The surface covered by this binder was a patch of loops and neighbouring strands on a cupin type-1 domain-containing protein from unclassified Nitrososphaerota. It combined arginine and tyrosine side chains with stretches of small residues whose backbone lay open to a partner. All structures and outcomes described here were computed, and none was measured.

Target sequence, possibly one domain of the protein: MAGRGASQRARPEYFTGRVRLVEAARAGRGEATRVFDVRFYAGARTKLHSHTGPQVLVATAGSGSLVTYRRAGSRIVRVSRTRLSPGTAAYIPAGQLHTHGSTSAARMFSHIAVNLPARAGRESEAAWYDSDLSTYATRI

Starting binder, a nanobody (VHH) of 116 residues: QVQLVESGGGLVQPGGRLRLSCAASGFTLPIDSMQWYRQSPGTERELVAAINLEIGRTDYGDSVKGRFTISRDNAKTTVYLEMNSLKPEDTATYYCSALVFDKEYWGRGTQVTVSS

Predicted complex (target, then binder):
Amino acid sequence: MAGRGASQRARPEYFTGRVRLVEAARAGRGEATRVFDVRFYAGARTKLHSHTGPQVLVATAGSGSLVTYRRAGSRIVRVSRTRLSPGTAAYIPAGQLHTHGSTSAARMFSHIAVNLPARAGRESEAAWYDSDLSTYATRI
Amino acid sequence: QVQLVESGGGLVQPGGRLRLSCAASGFTLPIDSMQWYRQSPGTERELVAAINLEIGRTDYGDSVKGRFTISRDNAKTTVYLEMNSLKPEDTATYYCSALVFDKEYWGRGTQVTVSS
Repeated sequence: MAGRGASQRARPEYFTGRVRLVEAARAGRGEATRVFDVRFYAGARTKLHSHTGPQVLVATAGSGSLVTYRRAGSRIVRVSRTRLSPGTAAYIPAGQLHTHGSTSAARMFSHIAVNLPARAGRESEAAWYDSDLSTYATRI
Repeated sequence: QVQLVESGGGLVQPGGRLRLSCAASGFTLPIDSMQWYRQSPGTERELVAAINLEIGRTDYGDSVKGRFTISRDNAKTTVYLEMNSLKPEDTATYYCSALVFDKEYWGRGTQVTVSS
């Protein structure tokens, strides 16, 4: 697969714990789909966020979860939790508040992320919230 | 040079308490998590407890939830396992492990025996 980038440690303002990601594929000029190979170590997770385009996660190794949320006034409430085991896929609609990552401090989790184009064919962008994913995201 | 040293094992009566310690030394990269596993003869190792050292998230095996607590001393790079309400079924060799990325490091173990 042409376009696979170097592995790098994910930025700590977006993740809790150690995460590595590599861009596994990028669409050509004028196309906005991006594909990442993401590895969550030892219970690591994303912080609370949403994307302007849809996202597909395909679990490849280990044990993970996808947790979704909705706004309820000034609070964020948990709506669902889906186990991610190798071979499972999850579709995250544009605008859906969520977290995902490893389910255990003793285990890693990896997945492919396909970031589909946002409205008008623009690249998907993330909106991140300053929250601790282990407890805060399930409360706000 | 990497070393994990367990201590605190011993013989205890049912219902008793023990505290295990694991001291990590020689690591040149940050440790992601530390764990306690146990194994009885003829069985596979099973997870007892784990803690992510950066975020403090803990996990426990089902058979020890509510009785065992894992904790950490950042100043010494040491983790502890507080074991309460011990049962004969908790008899095992207890091993400390550490994860740096996907690489596992193991201690030599300490014996815990629970018998009347």

Residues were numbered sequentially along each chain, without an antibody scheme. In the starting model, the binder's CDR1 met target Arg18, Ala105 and Ala106, while CDR2 lay against target Ala42 and the loop from Thr103 to Ala106. Framework Leu47 also touched target Ala106, and Phe101 in CDR3 rested on target Arg18, Arg20 and Tyr41. Every mutation was in the binder, and each variant was built on and compared with the best design so far.

N52A changed a CDR2 asparagine that hydrogen-bonded to the backbone of target Ala42. Once it was introduced, the predicted interaction strengthened, and the mutation was carried forward. Ala52 packed against target Ala42, while binder Ile55 gained contact with target Gly43 and binder Asp59 with target Ala105. The smaller side chain probably let CDR2 settle closer, repaying the lost hydrogen bond.

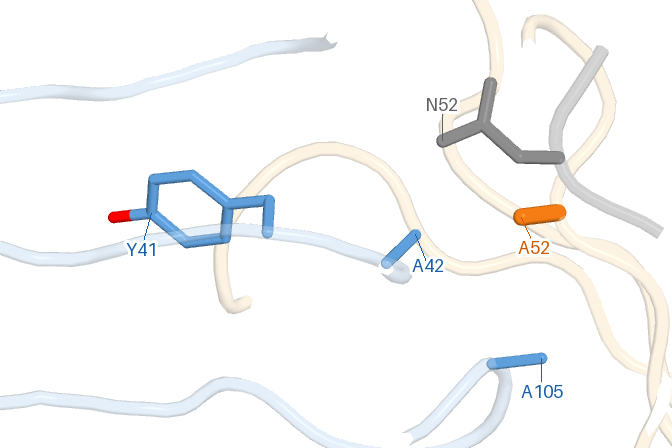
N52A is shown beside target Tyr41, Ala42 and Ala105, with the old side chain in gray, the new one in orange and target residues in blue. Only one of the repeated predictions is pictured each time, with dashes for its possible hydrogen bonds; a bond that most other predictions lack is treated as absent in the text.

Q35M replaced a CDR1 glutamine that rested on target Ala106. Predicted affinity stayed near that of the best design so far, and Gln35 was kept. Methionine touched the same alanine, suggesting that either side chain could supply this contact. Elsewhere, binder Ile55 reached target Thr16, and binder Asp59 stopped packing against target Ala105.

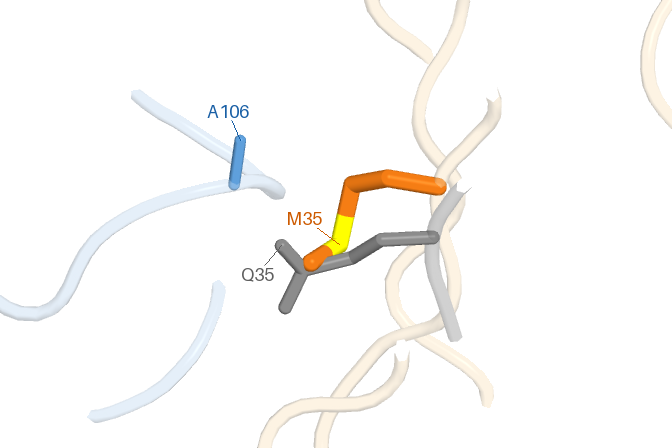
Q35M is shown beside target Ala106.

Next examined was I51W, at a CDR2 isoleucine that only grazed target Ala105. Modelled binding was diminished by it, and Ile51 stayed. Tryptophan made no more contact than isoleucine had, so the contacts did not explain the loss. The large ring may have been hard to accommodate within the nanobody itself.

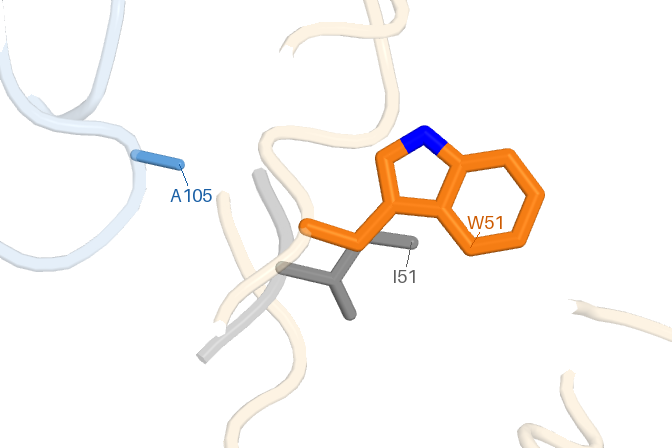
I51W is shown beside target Ala105.

R57H+L99K altered a CDR2 arginine that lay against target Thr103 and hydrogen-bonded to its backbone, along with a CDR3 leucine that brushed target Ala106. With both made, binding was expected to be comparable, and neither was adopted. His57 packed against target Ala105, Lys99 bonded to the backbone of target Ala106, and binder Asp59 lost its packing against target Ala105. Gains and losses may have cancelled.

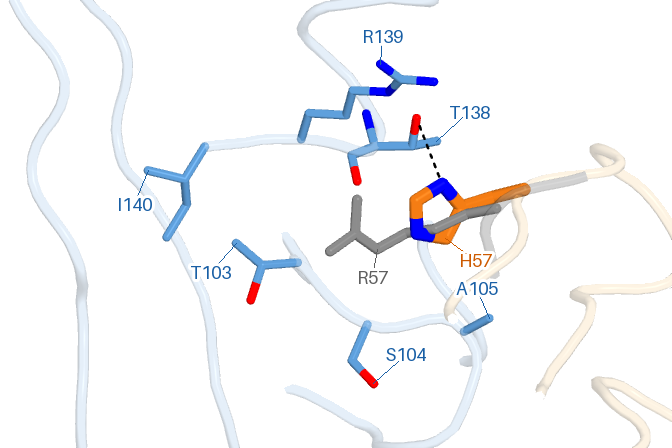
R57H is shown with target Thr103, Ser104, Ala105 and Ile140.

R57D put an acidic residue in place of the same arginine, the partner of target Thr103. What it produced was much weaker predicted binding, and it was discarded. Asp57 only skimmed target Gly43 and Ala105. Binder Pro30 lost its backbone hydrogen bond to target Arg18, and packing by binder Ala52 and Asp59 was reduced, although binder Phe101 gained target Arg39 and Met108. A short carboxylate cannot donate hydrogen bonds to backbone carbonyls, which plausibly left this side of the interface unanchored.

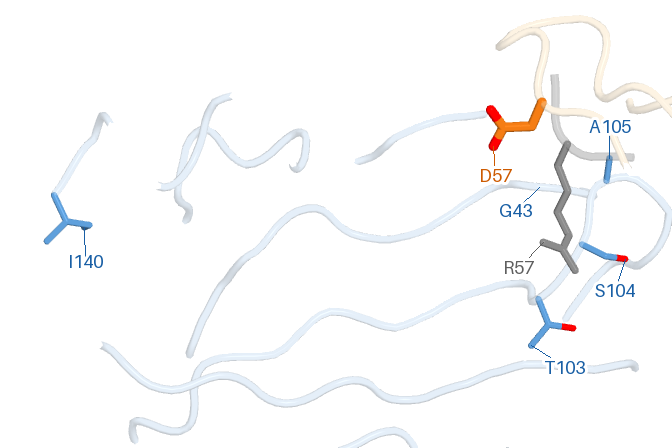
R57D is shown with target Gly43, Thr103, Ser104, Ala105 and Ile140.

D32N removed the charge from a CDR1 aspartate that formed a salt bridge with target Arg18. Once it was in place, the modelled interaction weakened, so Asp32 remained. Asn32 lay against target Tyr41, and binder Glu54 formed a salt bridge with target Arg9. Because asparagine is nearly the same shape as aspartate, the lost charge pairing with Arg18 was the likely cause.

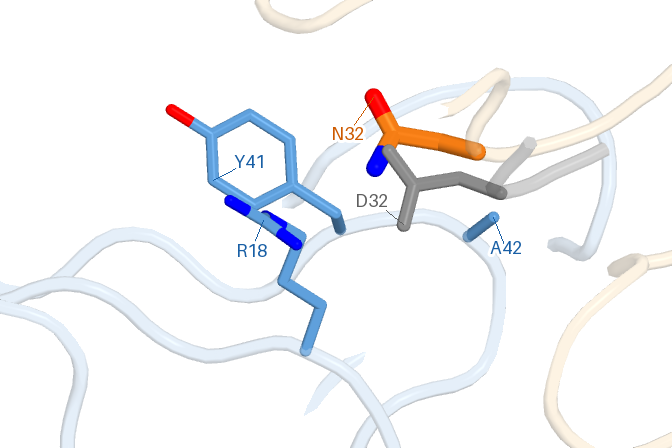
D32N is shown with target Arg18, Tyr41 and Ala42.

D32L+S33N changed both the aspartate paired with target Arg18 and the adjacent serine, which hydrogen-bonded to the backbone of target Ala105. Predicted affinity fell far below that of the best design so far, and the pair was dropped. The binder could not be placed reliably, leaving no new contacts to interpret. Loss of the salt bridge, crowding at position 33, or both could have been responsible.

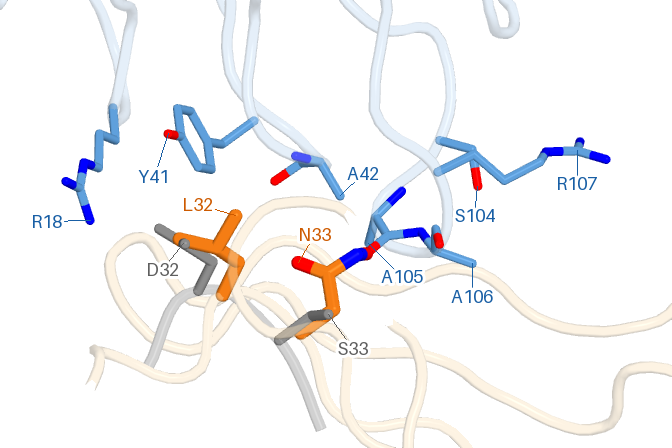
D32L+S33N is shown with target Arg18, Tyr41, Ala42 and the stretch from Ser104 to Arg107.

A52G removed the methyl group with which binder Ala52 touched target Ala42. Computed binding was diminished by it, and alanine was retained. Gly52 made only glancing contact with target Ala42 and Ala105, while binder Ile55 gained target Thr16. Glycine probably gave up useful packing and loosened CDR2, so the benefit of shrinking this side chain seemed to stop at alanine.

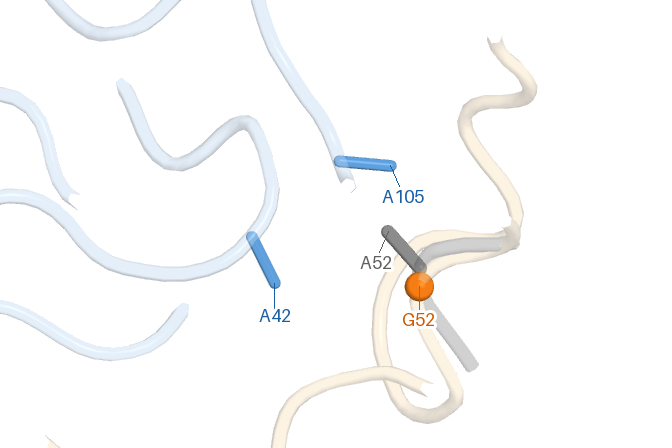
A52G is shown beside target Ala42 and Ala105.

I55S+E104Q replaced a CDR2 isoleucine lying on target Gly43 and a CDR3 glutamate with no consistent target contact. With these made, binding was predicted to be better, and both entered the best design so far. Ser55 just brushed target Thr16, and Gln104 remained off the interface. Binder Arg57 gained packing against target Ser104 and Ile140, while binder Ala52 eased away from target Ala42. A smaller residue at 55 may have let the arginine settle in, but the removal of a negative charge at 104 could also have contributed.

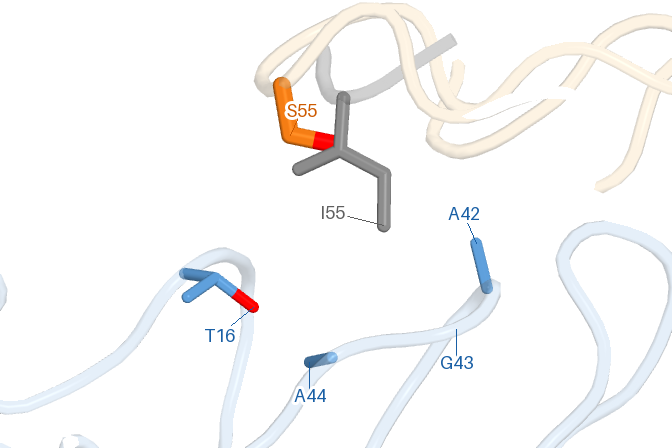
I55S is shown with target Thr16, Ala42, Gly43 and Ala44.

S33T+S55G altered Ser33, which touched target Ala42 and bonded to the backbone of target Ala105, and Ser55, which grazed target Thr16. What the pair produced was far weaker modelled binding, and both serines stayed. Thr33 kept the hydrogen bond but lost the packing, and Gly55 had no lasting contact. Binder Gln35 came off target Ala106, while binder Asp59 gained a hydrogen bond to target Ser104. Threonine's branch may have been a poor fit, or glycine may have made CDR2 too flexible.

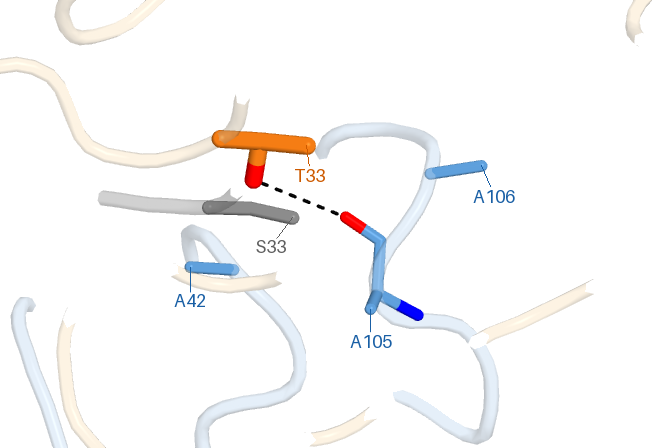
S33T is shown with target Ala42, Ala105 and Ala106.

D32K reversed the charge of Asp32, which at this stage touched target Ala42 as well as pairing with target Arg18. Once it was introduced, the predicted interaction weakened sharply, and the variant was set aside. No dependable bound arrangement emerged. Lysine would have faced the arginine with a like charge, probably turning attraction into repulsion.

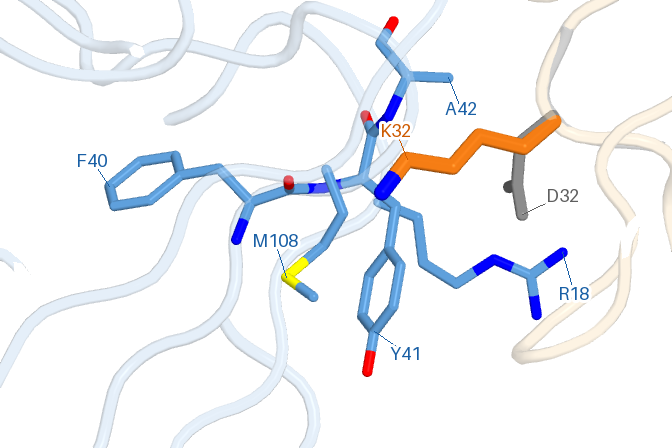
D32K is laid onto the earlier design's pose, with target Arg18, Phe40, Tyr41, Ala42 and Met108.

D32W+Q35V exchanged the aspartate contacting target Arg18 and Ala42 and the glutamine resting on target Ala106. Computed affinity was greatly diminished versus the best design so far, and neither mutation was kept. The binder's position was too uncertain for contacts to be assigned. Trading the salt bridge for a bulky ring was a plausible cause, although the shorter, branched valine could not be cleared of a role.

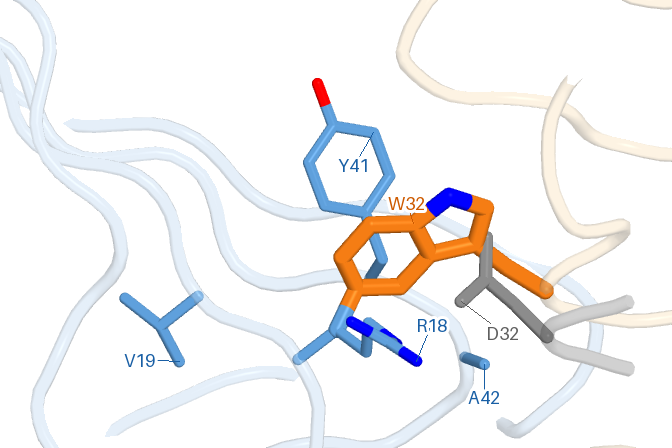
D32W is shown with target Arg18, Val19, Tyr41 and Ala42.

D32Y was examined alone, again replacing the partner of target Arg18 and Ala42. Predicted binding was reduced by it, and Asp32 stayed. Tyr32 packed against target Arg18 and Tyr41, and binder Glu54 took up a salt bridge with Arg18. Binder Ala52 regained target Ala42, but binder Pro30 lost its hydrogen bond, and binder Arg57 traded packing against target Ser104 and Ile140 for Gly43. The ring found a surface to lie on, yet the rearranged interface apparently did not make up for the original pairing.

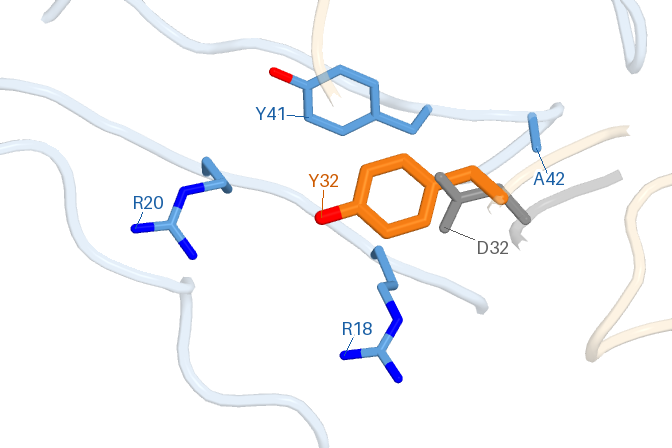
D32Y is shown with target Arg18, Arg20, Tyr41 and Ala42.

D32I+A52L put larger hydrophobic residues in place of the aspartate bridging to target Arg18 and the alanine lightly touching target Ala42 and Ala105. With both made, binding was expected to be far poorer, and they were rejected. The model gave no trustworthy placement. Isoleucine could not form the salt bridge, and leucine may have crowded the target loops, but their effects were not separated.

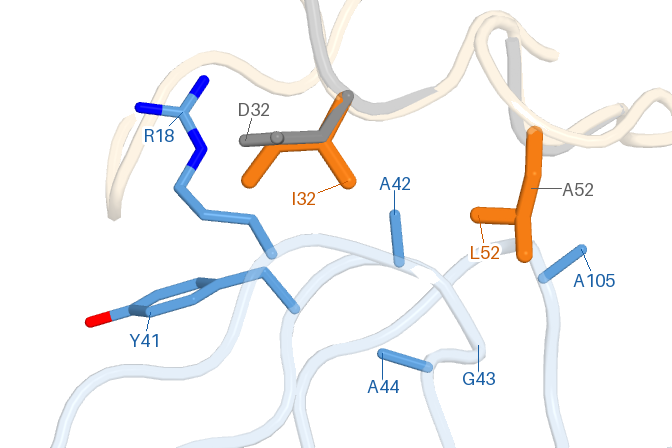
D32I+A52L is laid onto the earlier design's pose, with target Arg18, Tyr41 to Ala44, and Ala105.

R57K+K103D changed a CDR3 lysine with no regular target contact, together with Arg57. That arginine now hydrogen-bonded to the backbone of target Gly43, Ser102 and Thr103 and lay against target Thr103, Ser104 and Ile140. The result was weaker predicted binding, and the pair was not retained. Lys57 still touched Thr103 and Ser104 but lost the hydrogen bonds and Ile140. This suggested that positive charge could not stand in for arginine's broad guanidinium group, though K103D may have shared the blame.

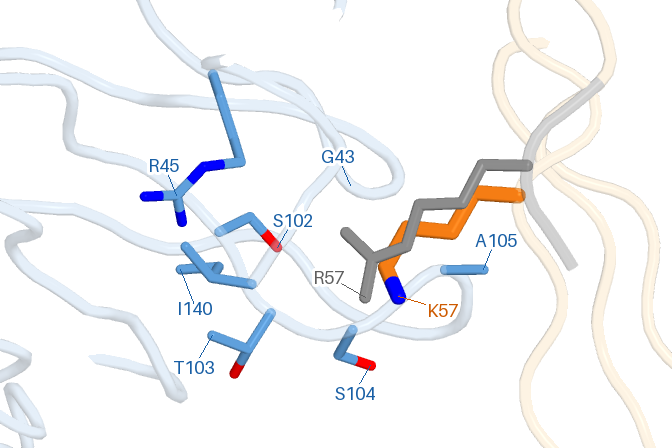
R57K is shown with target Gly43, Ser102, Thr103, Ser104 and Ile140.

I51V shortened the CDR2 isoleucine that skimmed target Ala105. Once it was introduced, the modelled interaction persisted essentially unaltered, and Ile51 was kept. Valine made the same marginal contact, as might be expected for a similar branched side chain that contributed little to the interface.

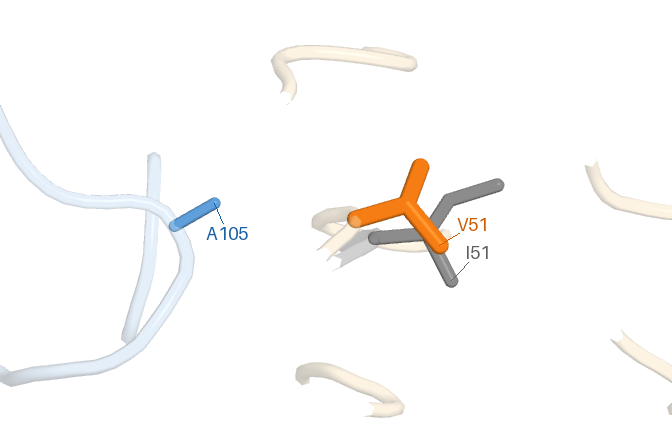
I51V is shown beside target Ala105.

L29D replaced a CDR1 leucine that had no persistent contact with the target. Predicted affinity improved over the best design so far, and the mutation was adopted. Asp29 made no stable contact either, and binder Asp59 lost its packing against target Ser104, so the contacts did not account for the gain. Longer-range attraction to the target's arginines, or a change in the preferred shape of CDR1, was possible.

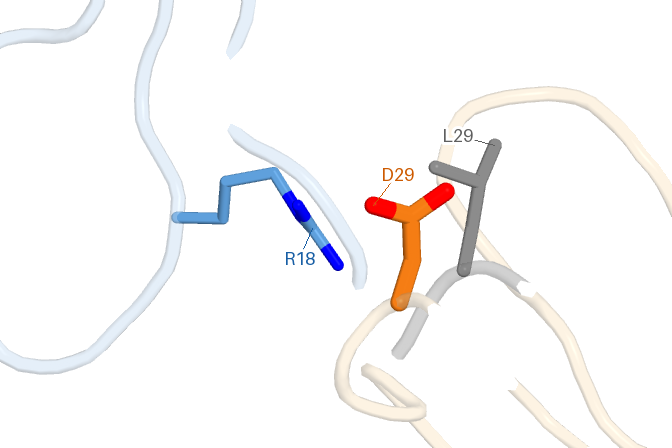
L29D is shown with target Arg18.

The best design overall was L29D+N52A+I55S+E104Q, with this sequence: QVQLVESGGGLVQPGGRLRLSCAASGFTDPIDSMQWYRQSPGTERELVAAIALESGRTDYGDSVKGRFTISRDNAKTTVYLEMNSLKPEDTATYYCSALVFDKQYWGRGTQVTVSS

Its predicted binding was far better than that of the starting nanobody, and its interface was modelled with moderate confidence. None of the mutated residues was among its main contacts, which suggested that they helped indirectly, by supporting residues already present.

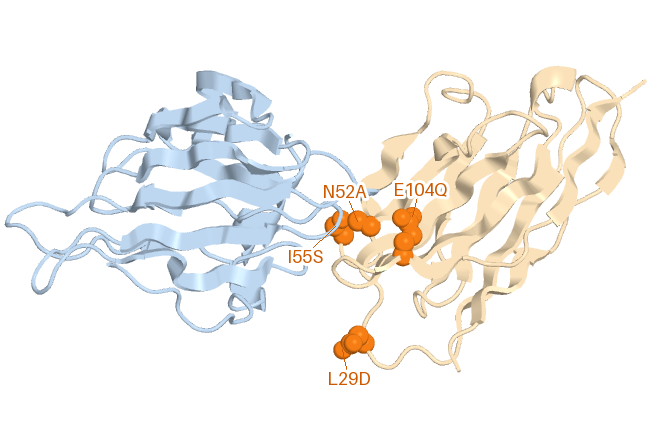
The whole final complex is shown with the target in pale blue, the binder in pale orange and the side chains that differ from the start as orange spheres.

Taken together, the predictions favored a binder that paired with target Arg18 and hydrogen-bonded to the exposed backbone from target Ser102 to Ala105. On the Arg18 side, this meant aspartate at binder position 32, supported by the backbone of Pro30 and by the aromatic ring of Phe101, which also covered target Arg20 and Tyr41. Along the exposed backbone, it meant a long hydrogen-bond donor at binder position 57, where arginine bonded to target Ser102 and Thr103 and reached Ile140; histidine held level only in a variant that also carried L99K. Binder Ser33 and Asp59 bonded to the backbone of target Ala105, while binder Gln35, Leu47 and Ala50 enclosed target Ala106. Pro30, Leu47, Ala50, Asp59 and Phe101 were never mutated, so their roles rested on modelled contacts alone.

Around this core, the predictions favored alanine at binder position 52, aspartate at 29, and serine at 55 together with glutamine at 104. They tolerated methionine at 35 and valine at 51. They disfavored every variant that replaced Asp32, with lysine the worst of the single mutations there, and also aspartate at 57, glycine at 52 and tryptophan at 51. Larger side chains at 33, leucine at 52, valine at 35, glycine at 55 and lysine at 57 fared poorly too, but appeared only alongside other mutations, so the case for avoiding each was less certain.